# Mutating a minibinder against a myosin heavy chain-like protein

The target is the developmental myosin heavy chain neonatal-like protein of Chloroherpeton thalassium.

Target sequence: MILGKMQETNTSLQPKNRNQGISKDVAKKQLTRLSNQIDKLVEEVKQLREEKKALQGEISRLSEQVAIASKELVQTESLVKKVIDFCESSHLLDEFPPVIFTHEEKLLIRQRITQVLERIDIELQRL

Starting binder: MPIEGETPEERVERLERKLRKKTYLEMARFILKAAIKNISNPEIVRGLLDLAKEAMEEAKKLD

Predicted starting complex, target first:
Amino acid sequence: MILGKMQETNTSLQPKNRNQGISKDVAKKQLTRLSNQIDKLVEEVKQLREEKKALQGEISRLSEQVAIASKELVQTESLVKKVIDFCESSHLLDEFPPVIFTHEEKLLIRQRITQVLERIDIELQRL
Amino acid sequence: MPIEGETPEERVERLERKLRKKTYLEMARFILKAAIKNISNPEIVRGLLDLAKEAMEEAKKLD
Repeated sequence: MILGKMQETNTSLQPKNRNQGISKDVAKKQLTRLSNQIDKLVEEVKQLREEKKALQGEISRLSEQVAIASKELVQTESLVKKVIDFCESSHLLDEFPPVIFTHEEKLLIRQRITQVLERIDIELQRL
Repeated sequence: MPIEGETPEERVERLERKLRKKTYLEMARFILKAAIKNISNPEIVRGLLDLAKEAMEEAKKLD
């Protein structure tokens, strides 16, 4: 390498050979750049395929968990319906004389229930 | 809104717990409003308050 550099700087090669040699060197550099670019694209395709597979797996798992949540929501709605039915049946039970609250007791109970309702509303806002 | 580092499975599980908790709290709210509506009947109020307590306890389990 050392001796070759000194001789090339001192020797002027033929212009026609230099032009053909330069053309082969340029073509070789372009092929190397294309090869590197192809390698980069192949790696990117592999990465995208792996990402696609992972996303498809995520979609499948999320779909299954949505189905489970939907089933549990239906069960919870059934409990809500039972509560609603109880409230409606209790209006029918008003045909029997109840033990009576005093006015003061009604106010106290209403106040305590309202306090609990406020706490529930705060918790619902956090959700 | 996903949490940083949370897997998709962990995110669905968290959202499921939130939905269940919300449902129990909404049931408790409905029951307590019904107790106010029935304030003149102590047995109905007691039954509704017991149901609301159960719903609240289930909601706390989901914290």

Every structure and effect on binding described here comes from computation, not experiment.

## Round 1

Q: Is the V12Y, L25K variant predicted to bind more tightly than the starting design?

A: No, far less tightly. Binder Val12 rests on target Leu62 and Gln65, and binder Leu25 on target Glu123 and Leu124. The variant has no reliable pose, so neither the added bulk nor the charge can be singled out.

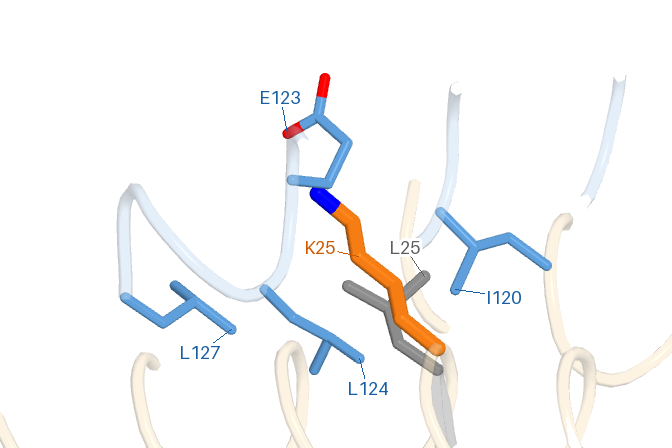
L25K, overlaid on the earlier pose near target Glu123 and Leu124, with the old side chain gray, the new orange and target residues blue. Each close-up shows one of several predicted models, with close polar atoms joined by dashes; only those that persist from model to model count as bonds in the text.

## Round 2

Q: Is predicted binding preserved with L25V?

A: No, it is greatly reduced, and the pose is again uncertain. Valine is hydrophobic too, but shorter and less suited to helices, so leucine's reach toward target Leu124 or its helical preference probably matters.

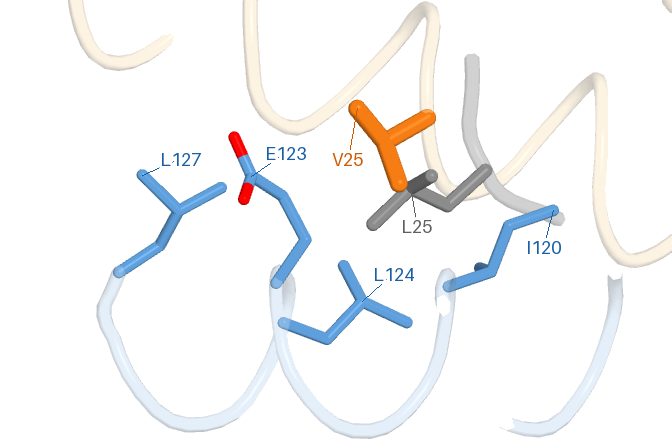
L25V near target Glu123 and Leu124.

## Round 3

Q: Is predicted binding diminished with A35D and K37Q?

A: Yes, diminished, with no dependable pose. Binder Ala35 grazes target Ile113, while Lys37 has no lasting contact. A charge beside that hydrophobic residue may be costly, though the mutations are not separated.

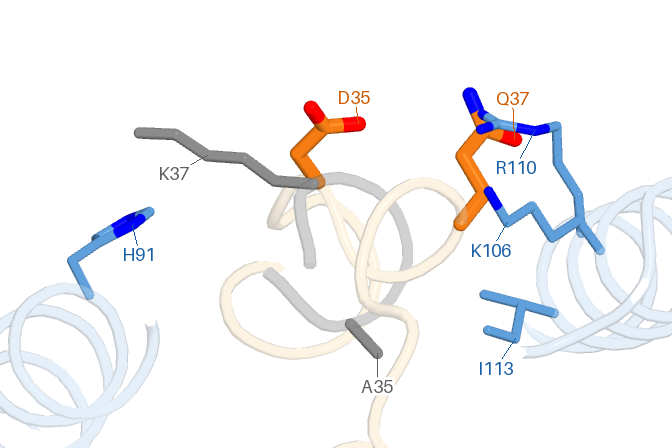
A35D and K37Q, overlaid on the earlier pose near target Arg110 and Ile113.

## Round 4

Q: Does M27Q favor or disfavor predicted binding?

A: It favors binding and enters the working design. In the binder's first helix, Met27 lies against target Thr76 and Leu79, whereas glutamine only brushes Leu79. Binder Arg20 also stops packing on target Glu72. These contacts do not explain the gain.

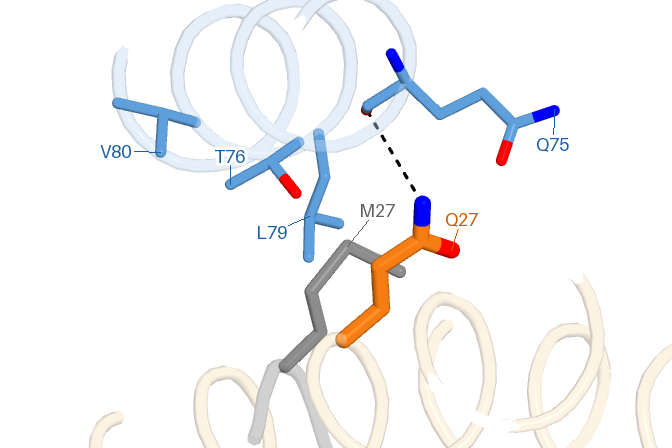
M27Q near target Thr76 and Leu79.

## Round 5

Q: Is the G47I variant a stronger predicted binder than the working design?

A: Yes, stronger, and it is kept. Gly47, in the second helix, offers no steady contact; isoleucine meets target Val83, plausibly adding hydrophobic burial and steadying the helix. The pose shifts, bringing binder Arg11, Leu15 and Leu19 against target Glu58, Leu62 and Gln65, respectively.

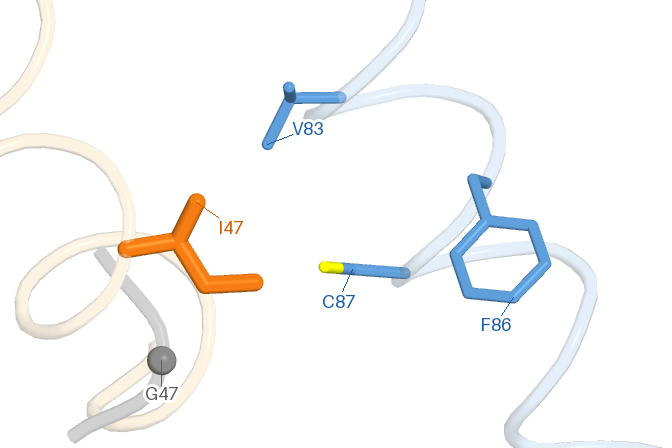
G47I near target Val83, Phe86 and Cys87.

## Round 6

Q: Is the E9K, L25E variant expected to bind more tightly than the working design?

A: No, less tightly. Binder position 9 only skims target Glu58 either way. Glu25 retains contact with target Leu124 but approaches the likewise negative Glu123. Repulsion may contribute, although neutral valine also fares poorly here, suggesting that losing leucine itself matters.

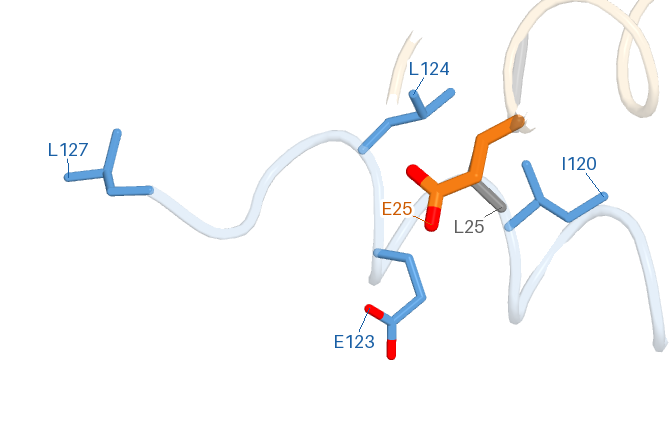
L25E near target Glu123 and Leu124.

## Round 7

Q: Is predicted binding preserved with E16R?

A: No, it is reduced. Binder Glu16 forms a salt bridge with target Arg61 and touches Gln65. Arginine holds neither contact, probably because its positive charge is unwelcome beside Arg61. Binder Arg11 also loses its bridge to target Glu58.

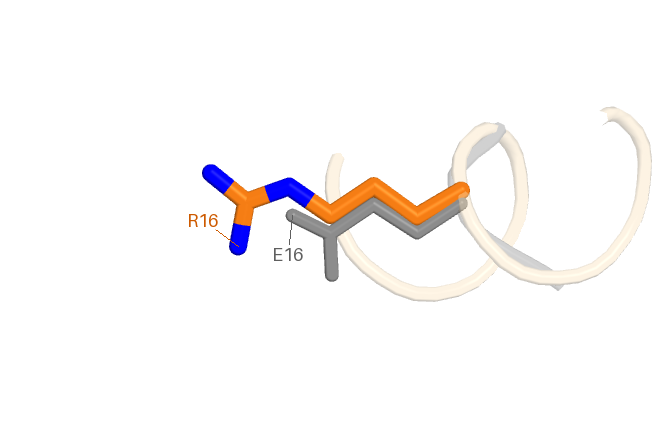
E16R, with the old binder overlaid on the new pose and no target residue near enough to draw.

## Round 8

Q: Is predicted binding diminished with Q27L and L51N?

A: Yes, sharply. In the working design, Gln27 now hydrogen-bonds to target Thr76, and Leu51 lightly touches target Leu79 and Val83. Neither replacement keeps a stable contact, and the pose moves. Leucine's side chain cannot hydrogen-bond, which may be part of the cost.

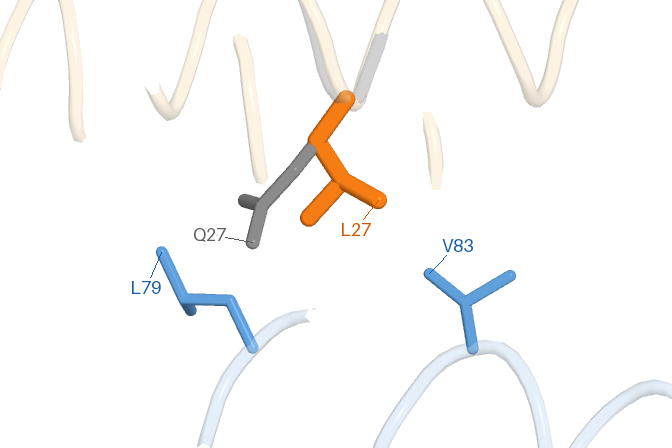
Q27L, with the old binder overlaid on the new pose and target Leu79 and Val83 drawn.

## Round 9

Q: Does F30R favor or disfavor predicted binding?

A: It disfavors binding. Binder Phe30 lies across target Glu77 and Val80, while arginine merely grazes target Leu73 and makes no salt bridge with Glu77. This patch appears to suit a broad hydrophobic ring better than a complementary charge.

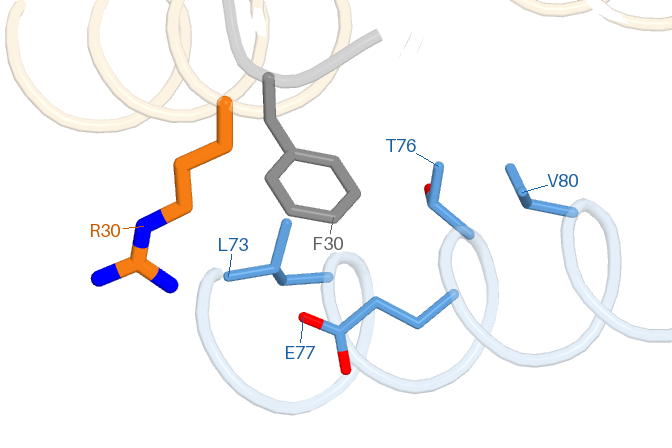
F30R near target Leu73, Glu77 and Val80.

## Round 10

Q: Is the K22I, E43Y variant a stronger predicted binder than the working design?

A: No, about equivalent, so it is not kept. Ile22 touches target Leu124 and Leu127, as lysine does. Binder position 43 trades target Cys87 for Leu92, Leu93 and a hydrogen bond to the Pro97 backbone. Contacts lost elsewhere may offset these additions.

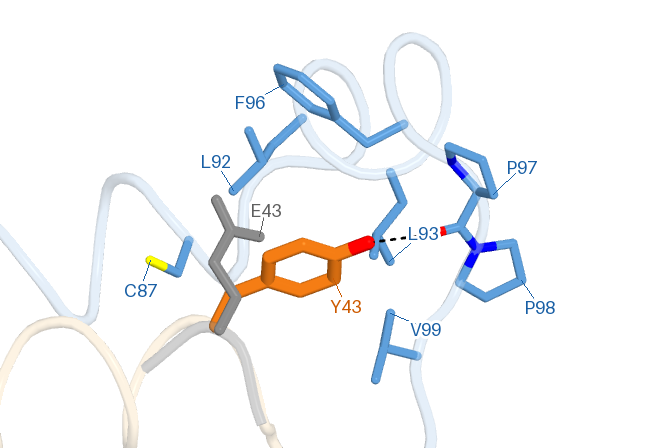
E43Y near target Cys87, Leu92, Leu93 and Pro97.

## Round 11

Q: Is the V12I, I39T variant expected to bind more tightly than the working design?

A: No, about as tightly, and it is set aside. Ile12 keeps valine's contacts with target Glu58, Arg61 and Leu62. In the binder's loop, Thr39 stays on target Lys106, leaves Ile109 and hydrogen-bonds to Arg110, while binder Ser40 loses its bond to Lys106. The exchanges may balance.

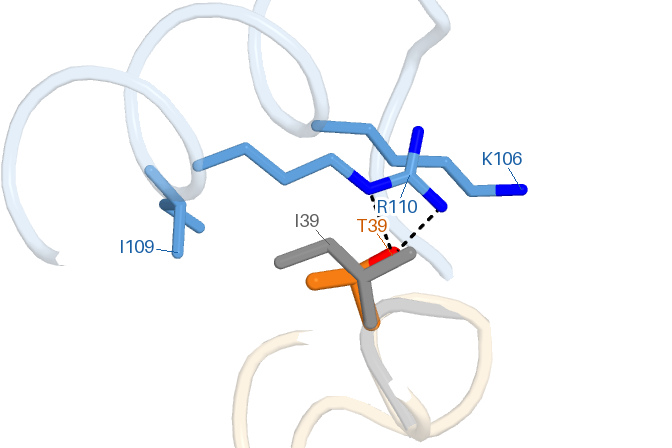
I39T near target Lys106, Ile109 and Arg110.

## Round 12

Q: Is predicted binding preserved with R29P and I36W?

A: No, it is greatly reduced. Pro29 still touches target Leu117 and reaches Ile120, but lacks arginine's salt bridge to Asp121 and contact with Leu124. Trp36 stays on target Ile113 and adds packing and a backbone hydrogen bond with Arg110. Proline within a helix is the likelier cause, though it is not tested alone.

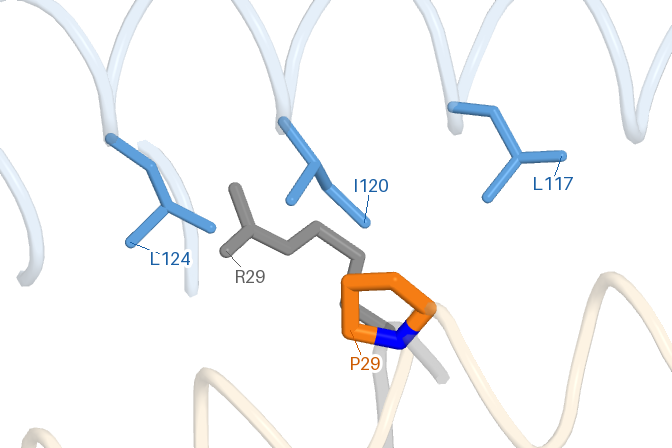
R29P, with the old binder overlaid on the new pose near target Leu117, Ile120 and Leu124.

## Round 13

Q: Is predicted binding diminished with N38V?

A: Yes, diminished. At the end of the binder's first helix, both side chains touch target Ile84, so local contacts leave the drop unexplained. Asparagine may better suit the turn into the loop.

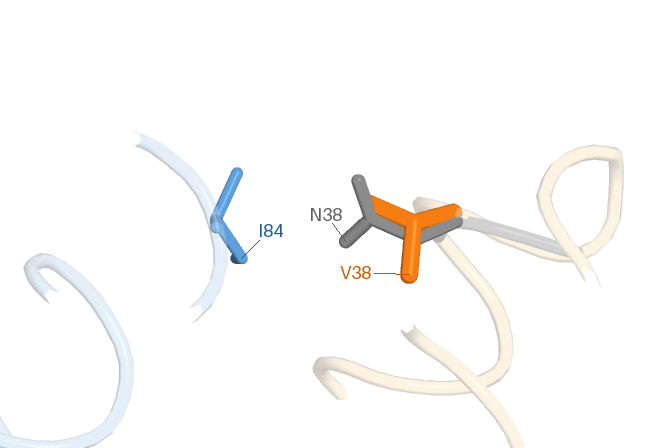
N38V beside target Ile84.

## Round 14

Q: Does Q27M favor or disfavor predicted binding?

A: It strongly disfavors binding. Restoring methionine removes the hydrogen bond and packing with target Thr76. The pose shifts, and binder Leu19 and Thr23 leave target Ala69 and Leu73. Together with rounds 4 and 8, this suggests a preference for polar glutamine over hydrophobic alternatives.

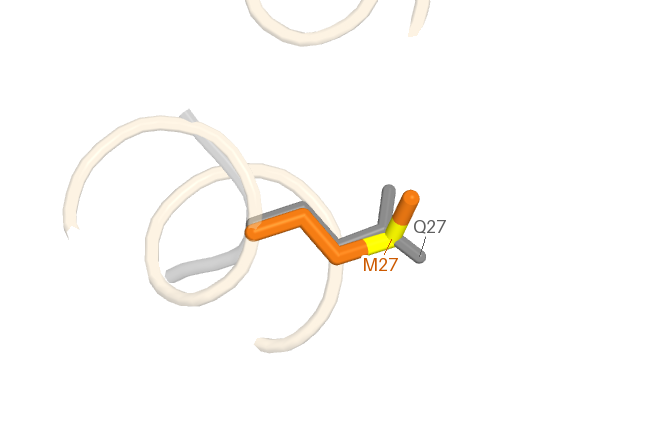
Q27M, with the old binder overlaid on the new pose and no target residue within drawing range.

## Round 15

Q: Is the L15A, I31M variant a stronger predicted binder than the working design?

A: No, weaker. Binder position 15 still meets target Leu62, and position 31 still meets target Thr76, but binder Leu19 loses target Ala69. Smaller alanine or more flexible methionine could loosen the fit; the contacts cannot say which.

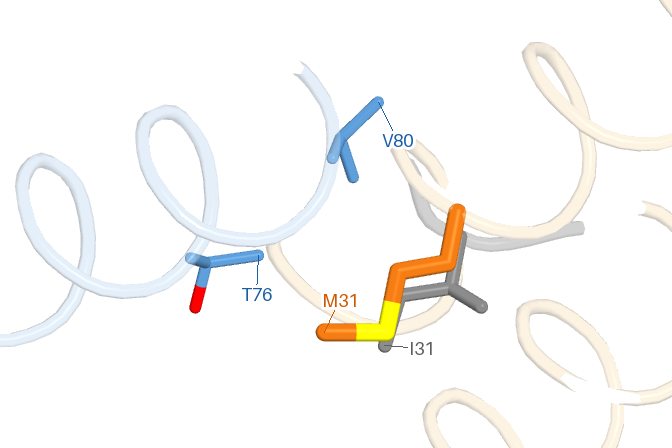
I31M near target Thr76 and Val80.

## Round 16

Q: Is the I44T variant expected to bind more tightly than the working design?

A: No, less tightly. Ile44, early in the binder's second helix, nestles against target Ile84 and Cys87. Threonine holds neither, probably being too small and polar for this hydrophobic patch.

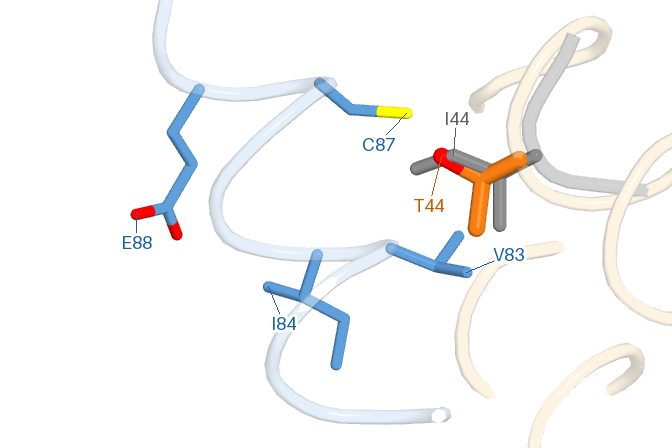
I44T near target Ile84 and Cys87.

## Round 17

Q: Is predicted binding preserved with P42A and L49D?

A: Preserved and improved, so both join the working design. Ala42 keeps proline's contacts with the target loop of Val99, Ile100 and Phe101, and adds a backbone-to-backbone hydrogen bond with Val99, plausibly through the amide hydrogen that proline lacks. Binder position 49 exchanges packing on target Ile113 for a salt bridge with Arg112, although binder Lys53 now sits near that same positive charge. Either mutation, or both, could supply the gain.

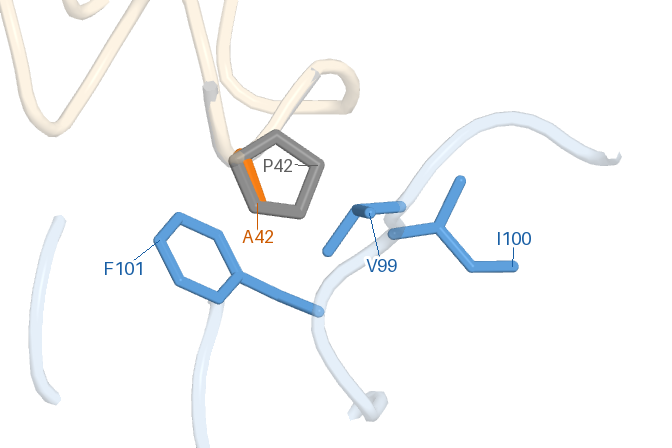
P42A beside target Val99, Ile100 and Phe101.

## Round 18

Q: Is predicted binding diminished with L25Q and I39L?

A: Yes, severely, and no trustworthy pose emerges. Binder Leu25 sits on target Glu123 and Leu124, and binder Ile39 on target Lys106, Ile109 and Arg110. Earlier results make the loss of Leu25 suspect, but I39L may contribute.

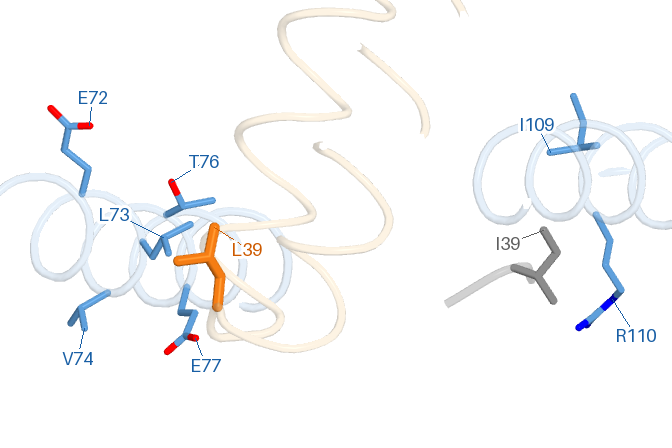
I39L, overlaid on the earlier pose, with target residues including Leu73, Thr76, Ile109 and Arg110.

## Round 19

Q: Does V12L favor or disfavor predicted binding?

A: It does neither appreciably, and valine stays. Leucine keeps contact with target Arg61 and trades Glu58 for Leu62. Binder position 12 seems tolerant of similar aliphatic side chains.

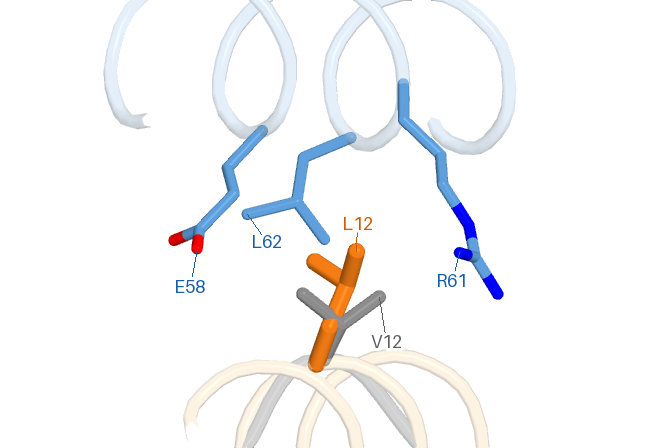
V12L near target Glu58, Arg61 and Leu62.

## The resulting design

The best design carries M27Q, G47I, P42A and L49D. It is predicted to bind far better than the start, with a confidently modelled interface.

Final binder: MPIEGETPEERVERLERKLRKKTYLEQARFILKAAIKNISNAEIVRILDDLAKEAMEEAKKLD

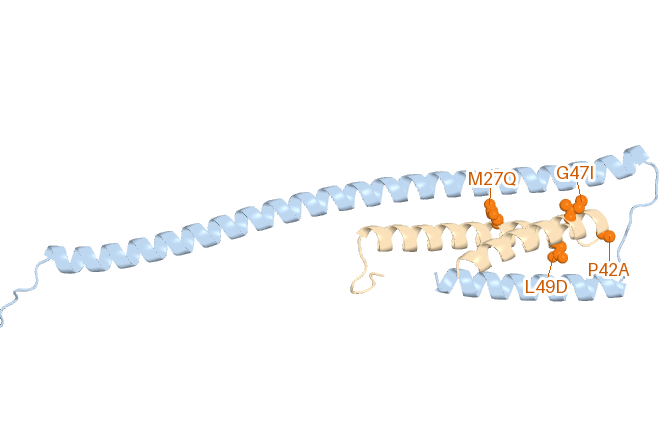
The whole final complex, with the target pale blue, the binder pale orange and side chains that differ from the start as orange spheres.

## What this target wants from a binder

The predictions favor hydrophobic side chains on the target's helical faces: binder Leu25 against Leu124, Phe30 against Val80, Ile44 against Ile84 and Cys87, and Ile47 against Val83. Binder Leu32 and Ile36 also cover target Ile113, though neither is tested alone.

They favor polar groups with a specific partner: binder Gln27 with target Thr76, and Glu16 with target Arg61. Ala42 at the target's Val99 backbone and Asp49 at its Arg112 are supported as a pair. The binder's Arg29 bridge to target Asp121 looks worth retaining, and Asn38 is preferred to valine. Binder position 12 appears to accept valine, leucine or isoleucine.

In the binder, the predictions argue against replacing Leu25, returning position 27 to a hydrophobic residue, putting arginine at 16 or 30, or shrinking Ile44 to threonine. Aspartate at 35 and proline at 29 are also suspect, on the evidence of paired mutations only.